Substitutions in a nanobody against an Alteromonadaceae peptidoglycan-associated lipoprotein

The nanobody covered a surface of helices, strands and loops on the peptidoglycan-associated lipoprotein of Alteromonadaceae, where acidic side chains lay beside aromatic and small nonpolar ones. All structures were predicted, and binding outcomes were computed from them rather than measured.

Target sequence: MQLNKIFKGLVIALPVLTMMACSSTDETAAKAASEESRIAQEQAQADRKAQEARDSMVETGTVNPVMTPAEEMQQQLNALENNQLVYFDFDRASISSDFYNILDQHAAFLVKNIGQSIVIEGHCDSRGTPEYNIALGESRAKSVQTYLLNAGVSASQISVVSYGEEKPVNNDSSEAAFAENRRGVLVYQ

Starting nanobody: QVKLQESGGGLVQPGGSLRLSCASSVPLSRFDNLGWYRQAPGKQRELVAGILGPTMTAYADSVKGRFTISRDDAKNTVFLQMNSLTTEDTAVYYCNARSTRRGVVYDYWGQGTQVTVSS

Backbone model:
Amino acid sequence: MQLNKIFKGLVIALPVLTMMACSSTDETAAKAASEESRIAQEQAQADRKAQEARDSMVETGTVNPVMTPAEEMQQQLNALENNQLVYFDFDRASISSDFYNILDQHAAFLVKNIGQSIVIEGHCDSRGTPEYNIALGESRAKSVQTYLLNAGVSASQISVVSYGEEKPVNNDSSEAAFAENRRGVLVYQ
Amino acid sequence: QVKLQESGGGLVQPGGSLRLSCASSVPLSRFDNLGWYRQAPGKQRELVAGILGPTMTAYADSVKGRFTISRDDAKNTVFLQMNSLTTEDTAVYYCNARSTRRGVVYDYWGQGTQVTVSS
Repeated sequence: MQLNKIFKGLVIALPVLTMMACSSTDETAAKAASEESRIAQEQAQADRKAQEARDSMVETGTVNPVMTPAEEMQQQLNALENNQLVYFDFDRASISSDFYNILDQHAAFLVKNIGQSIVIEGHCDSRGTPEYNIALGESRAKSVQTYLLNAGVSASQISVVSYGEEKPVNNDSSEAAFAENRRGVLVYQ
Repeated sequence: QVKLQESGGGLVQPGGSLRLSCASSVPLSRFDNLGWYRQAPGKQRELVAGILGPTMTAYADSVKGRFTISRDDAKNTVFLQMNSLTTEDTAVYYCNARSTRRGVVYDYWGQGTQVTVSS
């Protein structure tokens, strides 16, 4: 919580989300609304920063824009966020080699940026009991965690959570829809 | 903003083939999931075929072996090759692209293209 200026809107929203996460009654709706607001605040801050950089370039007559270390890190993070998903086969938690390159890119970023943390979410399709799917989702998240640890990422940078079958991206009962739900999600904090 | 534009729909006889195209206004690498959905009259929209991450594909049982999803990153285009069409394949077909950012899923949809299979 020492990054108040960099995450002014995000840090304030994040502690509120954490406190709201301890509440059981409207947690899912509150988390969704808070996440949407957090994303909007981040986009607004990025727009303001881009405008300030353009204004500075015009005022100084600089031919090439100067990018701060924080802007470079954010640019790298934005690129990584295009590849935040790992998909799993039915009833499996093993990492397909199709996702090794994606995970290696995340690992390299995390190793370079030791102050950056990540939550790995494990998700399942709706087949099986909720209790079974909580455990399978945890195994999926831990498989991704283990991959990142073996690539040199510090354990202190990684948290895992399982949502089991509770957060589908597709509610259909087809195998194609089930395949979409069997996923690990890498969420930067 | 992200825009998806489908083309290639039309009227075809049973047993025929069509190839649907979906042009994206942004590189396909911006998405973690690409797909074709369809909606027949009176039915809910259903996922027909998807590309999950870089190469993993998934198909609805009703189209497996007949339909093939593919992508051309140089053209920012997703394709659906539809072979051995039957009247049960008559629907509006929608291109979908999905991105996940900070745990939030954003879906982008095309306008849809009609496929009609009848003699």

Numbering is sequential along each chain rather than by an antibody scheme, and residues are the binder's unless assigned to the target. Each mutant was made from and compared with the baseline, the best design up to that point.

1. R102K replaced a CDR3 arginine that packed against and formed a salt bridge with target Glu81, and made a backbone hydrogen bond to target Gln84. The variant lost predicted affinity. The pose shifted, and lysine kept the packing and hydrogen bond but not the salt bridge, suggesting that positive charge alone could not replace the broad guanidinium group.

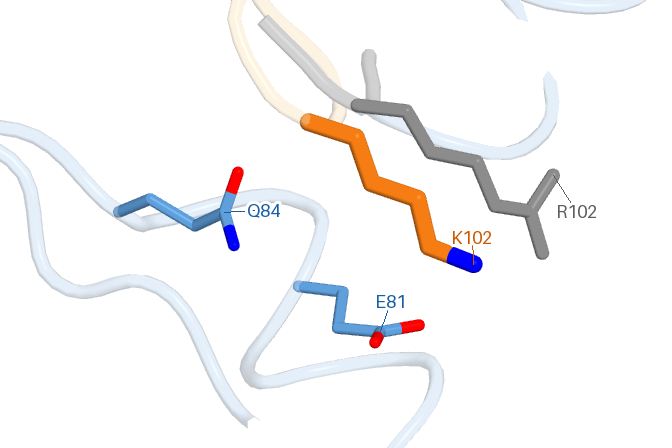
R102K beside target Glu81 and Gln84, with the old side chain gray, the new one orange and target residues blue. In every panel, a dashed line is a polar contact in that particular model; only those that persist from model to model count as bonds in the text.

2. R101F replaced the neighboring arginine, which hydrogen-bonded to target Asn78 and both packed and paired its charge with target Glu81. Predicted binding strength seemed far lower than for the baseline. No reliable pose emerged, plausibly because a phenyl ring can supply neither polar interaction.

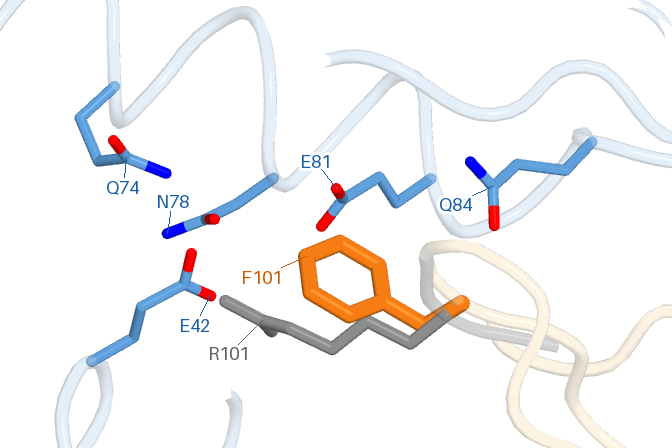
R101F, overlaid on the earlier pose, with target Asn78, Glu81 and Gln84.

3. R30Y, D32S and G53D altered CDR1 and CDR2, where Arg30 grazed target Asn82, Asp32 rested on target Leu85, and Gly53 brushed target Tyr87 and Phe99. This mutant was expected to bind far less avidly than the baseline. Its placement was uncertain. A carboxylate beside two aromatic rings may have been costly, although no substitution was isolated.

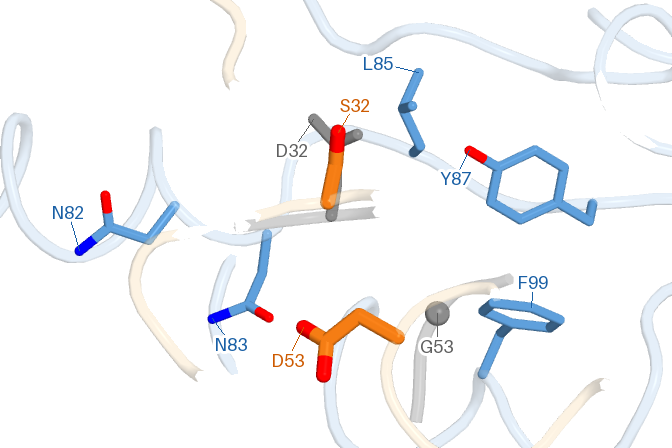
G53D and D32S, overlaid on the earlier pose, with target Leu85, Tyr87 and Phe99.

4. L52W enlarged a CDR2 leucine that lay against target Tyr87 and Ala179. With it, computed binding came out much weaker than for the baseline. The complex could not be modelled confidently, perhaps because the double ring of tryptophan was too large for the site.

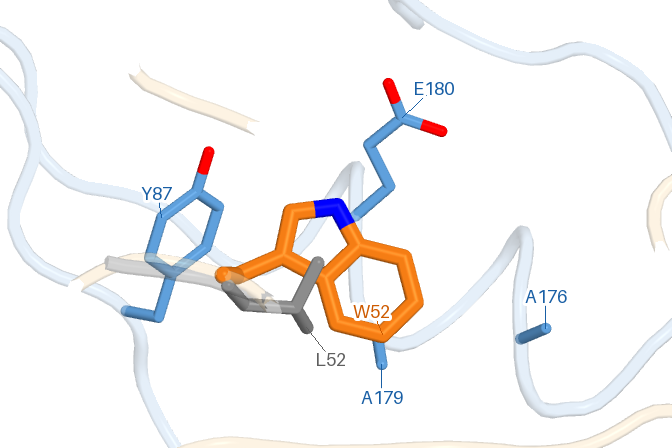
L52W with target Tyr87, Ala176, Ala179 and Glu180.

5. L52D put an acid in place of the same leucine, next to target Tyr87 and Ala179. The variant suffered a large loss of predicted affinity. It had no dependable pose; aspartate probably removed nonpolar packing while bringing a like charge near target Glu180.

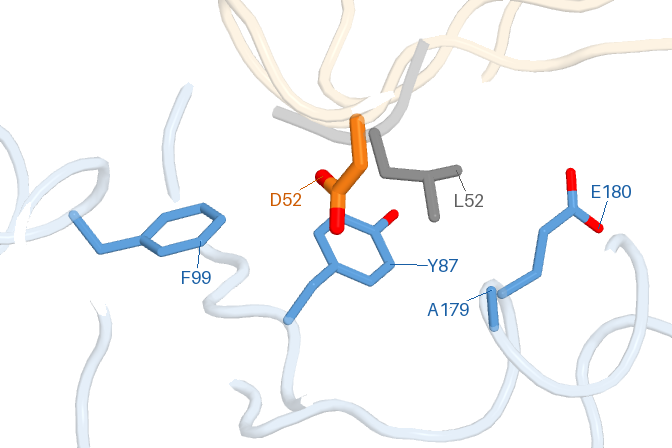
L52D, overlaid on the earlier pose, with target Tyr87, Ala179 and Glu180.

6. L52F, T55P and R98N changed that leucine, a CDR2 threonine hydrogen-bonded to target Asp98, and a CDR3 arginine salt-bridged to target Glu180. Modelled binding strength seemed far below that of the baseline. No clear binding mode was found. Proline lacks the threonine hydroxyl and asparagine lacks a charge, so both polar links may have been lost, but the effects could not be separated.

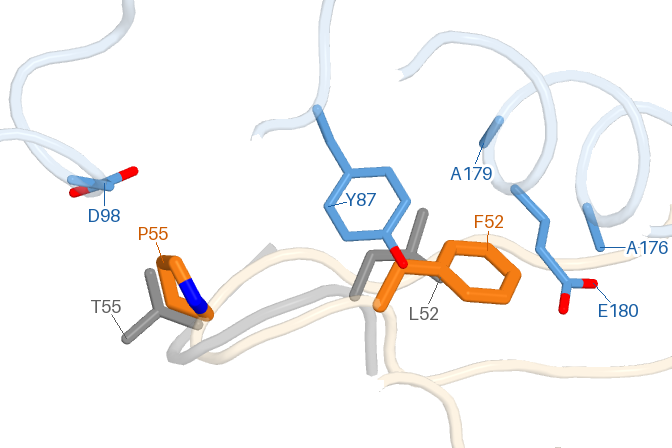
L52F and T55P with target Tyr87, Asp98 and Ala179.

7. F31S, T100F and Y106M were combined. Phe31 in CDR1 skimmed target Asn82, while in CDR3 Thr100 lightly met target Glu81, Gln84 and Leu85, and Tyr106 had no consistent partner. The mutant was predicted to bind much less avidly than the baseline. Its pose was unresolved. The sparse original contacts did not explain this, though the loops may have changed shape.

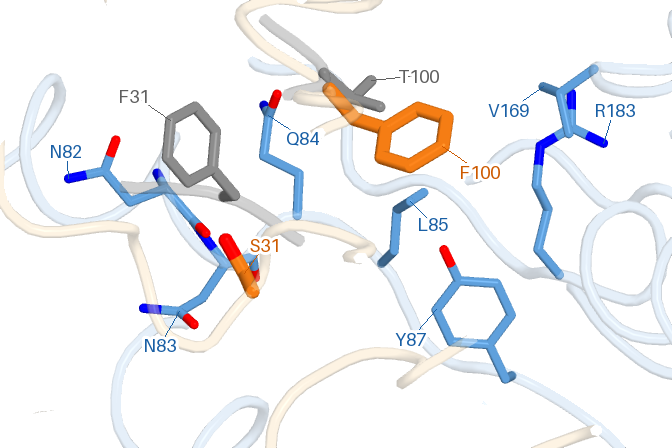
T100F and F31S, overlaid on the earlier pose, with target Asn82, Gln84 and Leu85.

8. R30K, F31Y and R98P changed two residues bordering target Asn82 and the arginine paired with target Glu180. With these, predicted binding came out far weaker than for the baseline. No trustworthy complex resulted. Proline cannot form the salt bridge and might have distorted CDR3, but the two milder substitutions could also have contributed.

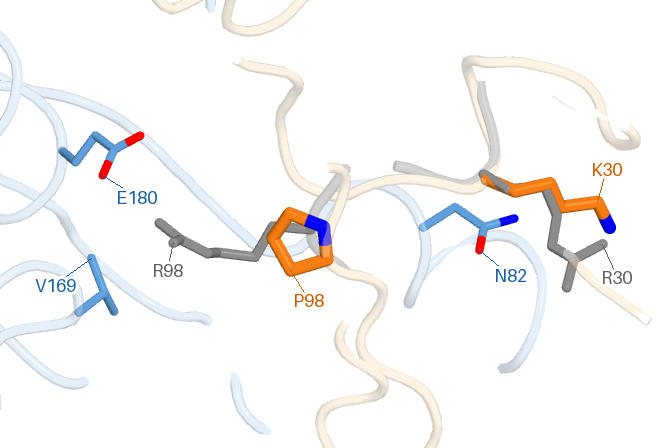
R98P and R30K, overlaid on the earlier pose, with target Asn82, Val169 and Glu180.

9. N33H replaced a CDR1 asparagine that hydrogen-bonded to target Tyr87 and Glu180. The variant roughly kept its predicted affinity and was not carried forward. Histidine retained the bond to target Glu180 and also packed against it, which may have offset the lost bond to target Tyr87.

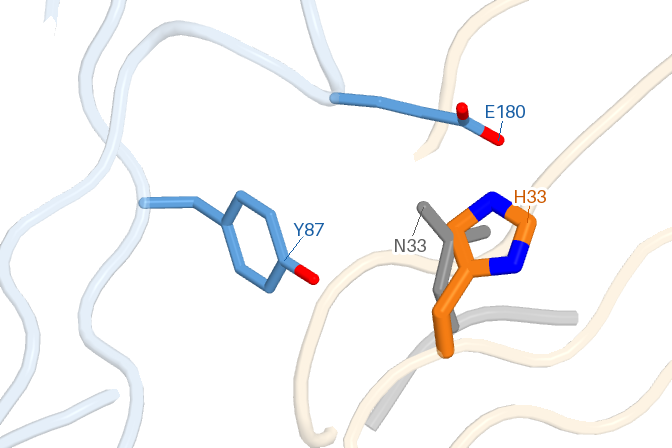
N33H with target Tyr87 and Glu180.

10. R30I, L52F and R98K replaced the arginine grazing target Asn82, the leucine on target Tyr87 and Ala179, and the arginine paired with target Glu180. Predicted binding strength seemed higher than for the baseline, and all three were carried forward. Ile30 packed against target Asn82. Phe52 kept the leucine's partners and reached target Glu180, which framework Leu47 no longer packed against. Lys98 preserved the salt bridge and added contact with target Val169. Extra packing with the charge pair intact probably helped, although no single substitution could be credited. Phenylalanine was evidently acceptable at position 52, pointing toward T55P or R98N as the problem in mutant 6.

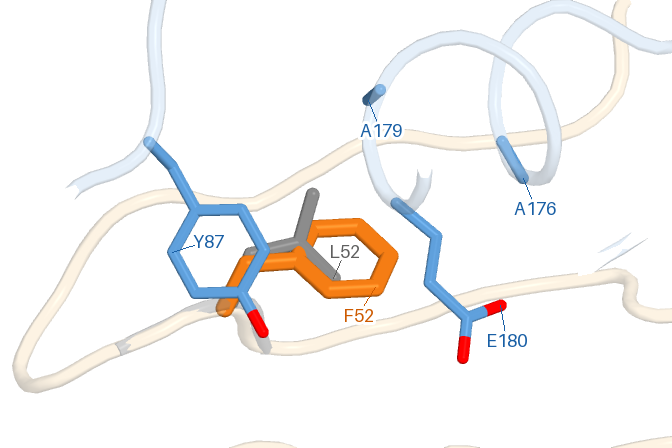
L52F, with the old binder overlaid on the new pose, beside target Tyr87, Ala179 and Glu180.

11. N33D, G53F and Y106R altered the asparagine bonded to target Tyr87 and Glu180, the glycine near target Tyr87 and Phe99, and a tyrosine that now rested on target Ala46. The mutant was expected to bind far less avidly than the baseline. It could not be placed reliably. Repulsion between Asp33 and target Glu180, or crowding by Phe53, were possible causes.

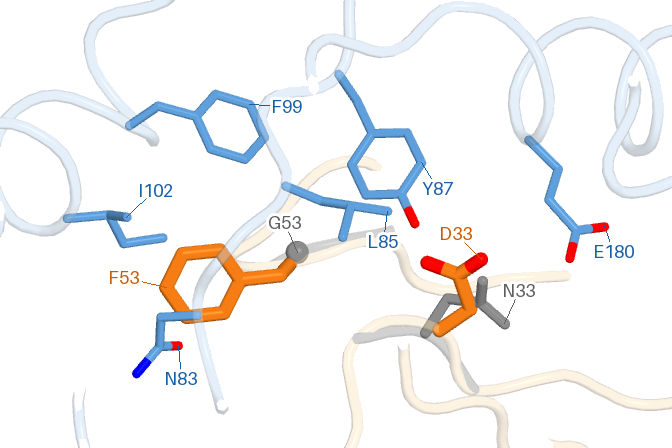
N33D and G53F, overlaid on the earlier pose, with target Tyr87, Phe99 and Glu180.

12. Y59K, D107E and Y108V came together. Tyr59 in CDR2 brushed target Glu175 and Ala176, while in CDR3 Asp107 grazed target Gln43 and Tyr108 lay against target Asp47. Computed binding came out much weaker than for the baseline. In a shifted pose, Lys59 only skimmed target Ala176, and Glu107 and Val108 made no lasting contact. Arg102 gained packing on target Glu81, whereas Lys98 lost it on target Val169. Removing the aromatic side chains may have unsettled the binder's orientation.

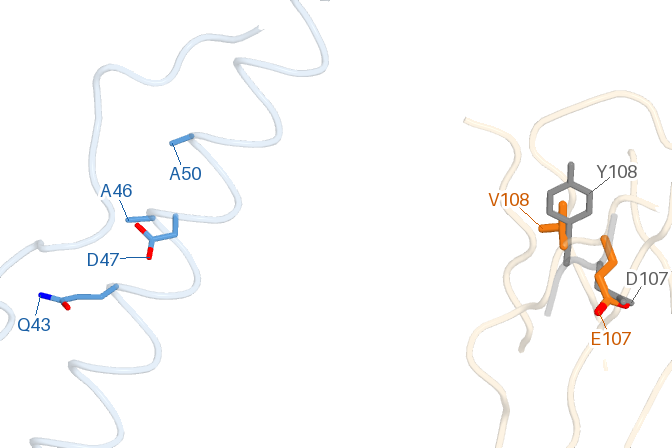
Y108V and D107E with target Gln43, Ala46 and Asp47.

13. G53Y added a large side chain where glycine had lightly met target Tyr87 and Phe99. The variant lost much of its predicted affinity. Tyr53 packed against and hydrogen-bonded to target Asn83, and Leu47 gained a backbone hydrogen bond to target Asp172. However, Thr55 lost its bond to target Asp98 and Thr100 its packing on target Leu85, so the added bulk apparently displaced more valuable contacts than it made.

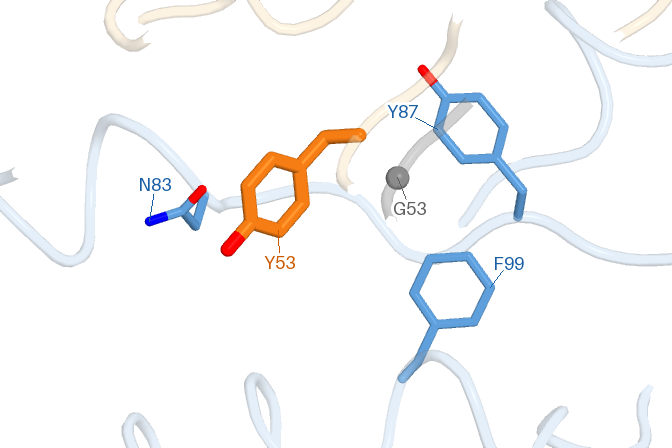
G53Y with target Asn83, Tyr87 and Phe99.

14. D107Q neutralized a CDR3 aspartate in marginal contact with target Gln43. Modelled binding strength seemed higher than for the baseline, and the substitution was carried forward. The pose shifted and Gln107 had no steady partner, so direct contacts did not explain the gain. Removing a negative charge may have suited the acidic target surface.

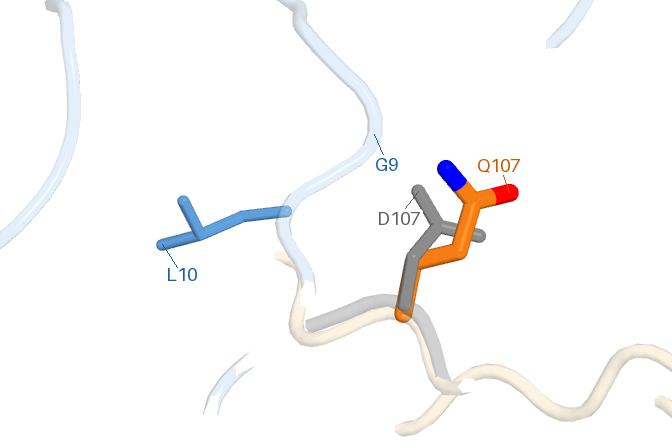
D107Q, with the old binder overlaid on the new pose, beside target Gly9 and Leu10.

15. R101G removed the side chain that hydrogen-bonded to target Asn78 and formed a salt bridge with target Glu81. The mutant was predicted to bind far less avidly than the baseline. The binder shifted, and Gly101 only grazed target Lys49 and Gln84. Together with R101F, this suggested that the arginine's polar contacts anchored CDR3.

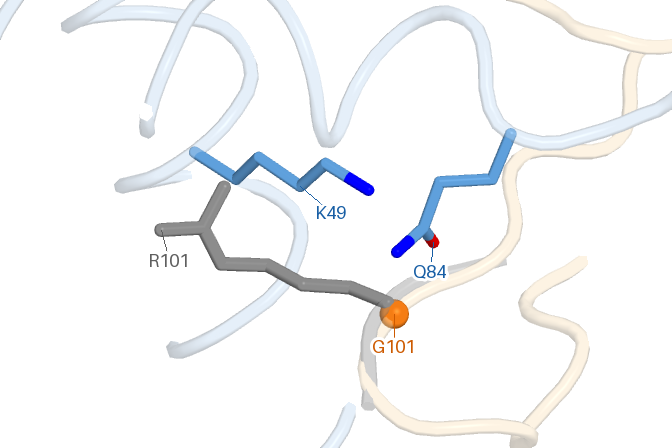
R101G, with the old binder overlaid on the new pose, beside target Lys49 and Gln84.

16. G53A, K98M and T100V changed the glycine near target Tyr87 and Phe99, the lysine engaging target Val169 and Glu180, and the threonine on target Leu85. With these, predicted binding came out far weaker than for the baseline. No convincing pose was obtained. Methionine cannot form the salt bridge, a likely factor, though one not isolated from the other changes.

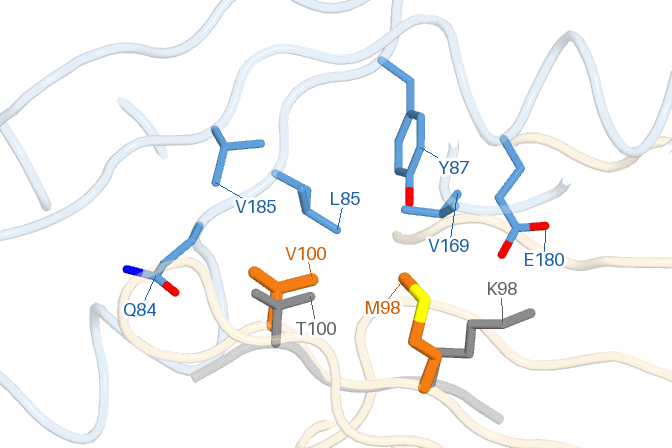
T100V and K98M with target Leu85, Val169 and Glu180.

17. M56D, V105E and Q107F replaced a CDR2 methionine lying against target Tyr87 and Phe88 and two CDR3 residues without regular partners. The variant showed a large loss of predicted affinity. Its binding mode remained undefined. An acid facing aromatic rings, and more negative charge against an acidic surface, may both have contributed.

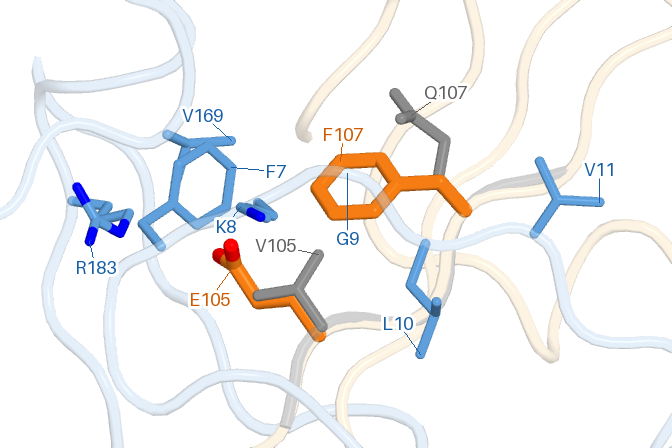
Q107F and V105E, overlaid on the earlier pose, with target Phe7, Leu10, Val169 and Arg183.

The best design overall was mutant 14, carrying R30I, L52F, R98K and D107Q. Its interface was modelled confidently, and it was predicted to bind more strongly than the starting nanobody.

Final sequence: QVKLQESGGGLVQPGGSLRLSCASSVPLSIFDNLGWYRQAPGKQRELVAGIFGPTMTAYADSVKGRFTISRDDAKNTVFLQMNSLTTEDTAVYYCNAKSTRRGVVYQYWGQGTQVTVSS

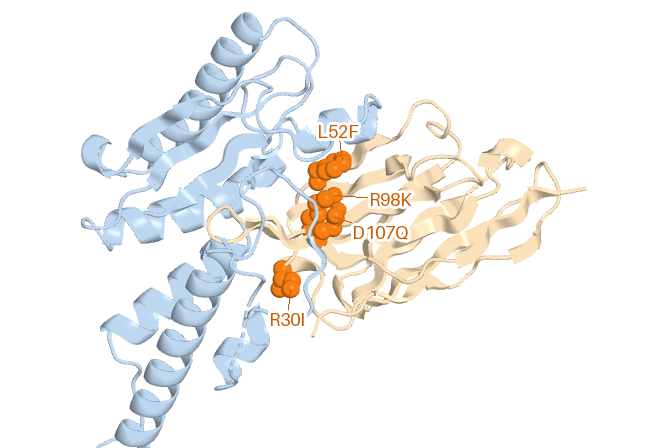
The final complex, with the target pale blue, the binder pale orange and side chains differing from the start as orange spheres.

The predictions favored basic side chains facing the target's glutamates: arginine at positions 101 and 102 for target Glu81, and lysine or arginine at 98 for target Glu180. Around target Tyr87 they favored nonpolar packing from Met56 and from phenylalanine or leucine at 52, with glycine kept at 53. Asn33, Thr55 and framework Tyr37 supplied hydrogen bonds, with histidine tolerated at 33, while Asp32 and Thr100 covered target Leu85. Neutral glutamine was preferred to aspartate at 107.

The predictions disfavored tryptophan or aspartate at 52, bulk at 53 and replacement of Arg101 or Arg102. Uncharged residues at 98, new acids at 33, 53 or 56, and removal of Tyr59 and Tyr108 also appeared worth avoiding, although that evidence came only from combined substitutions.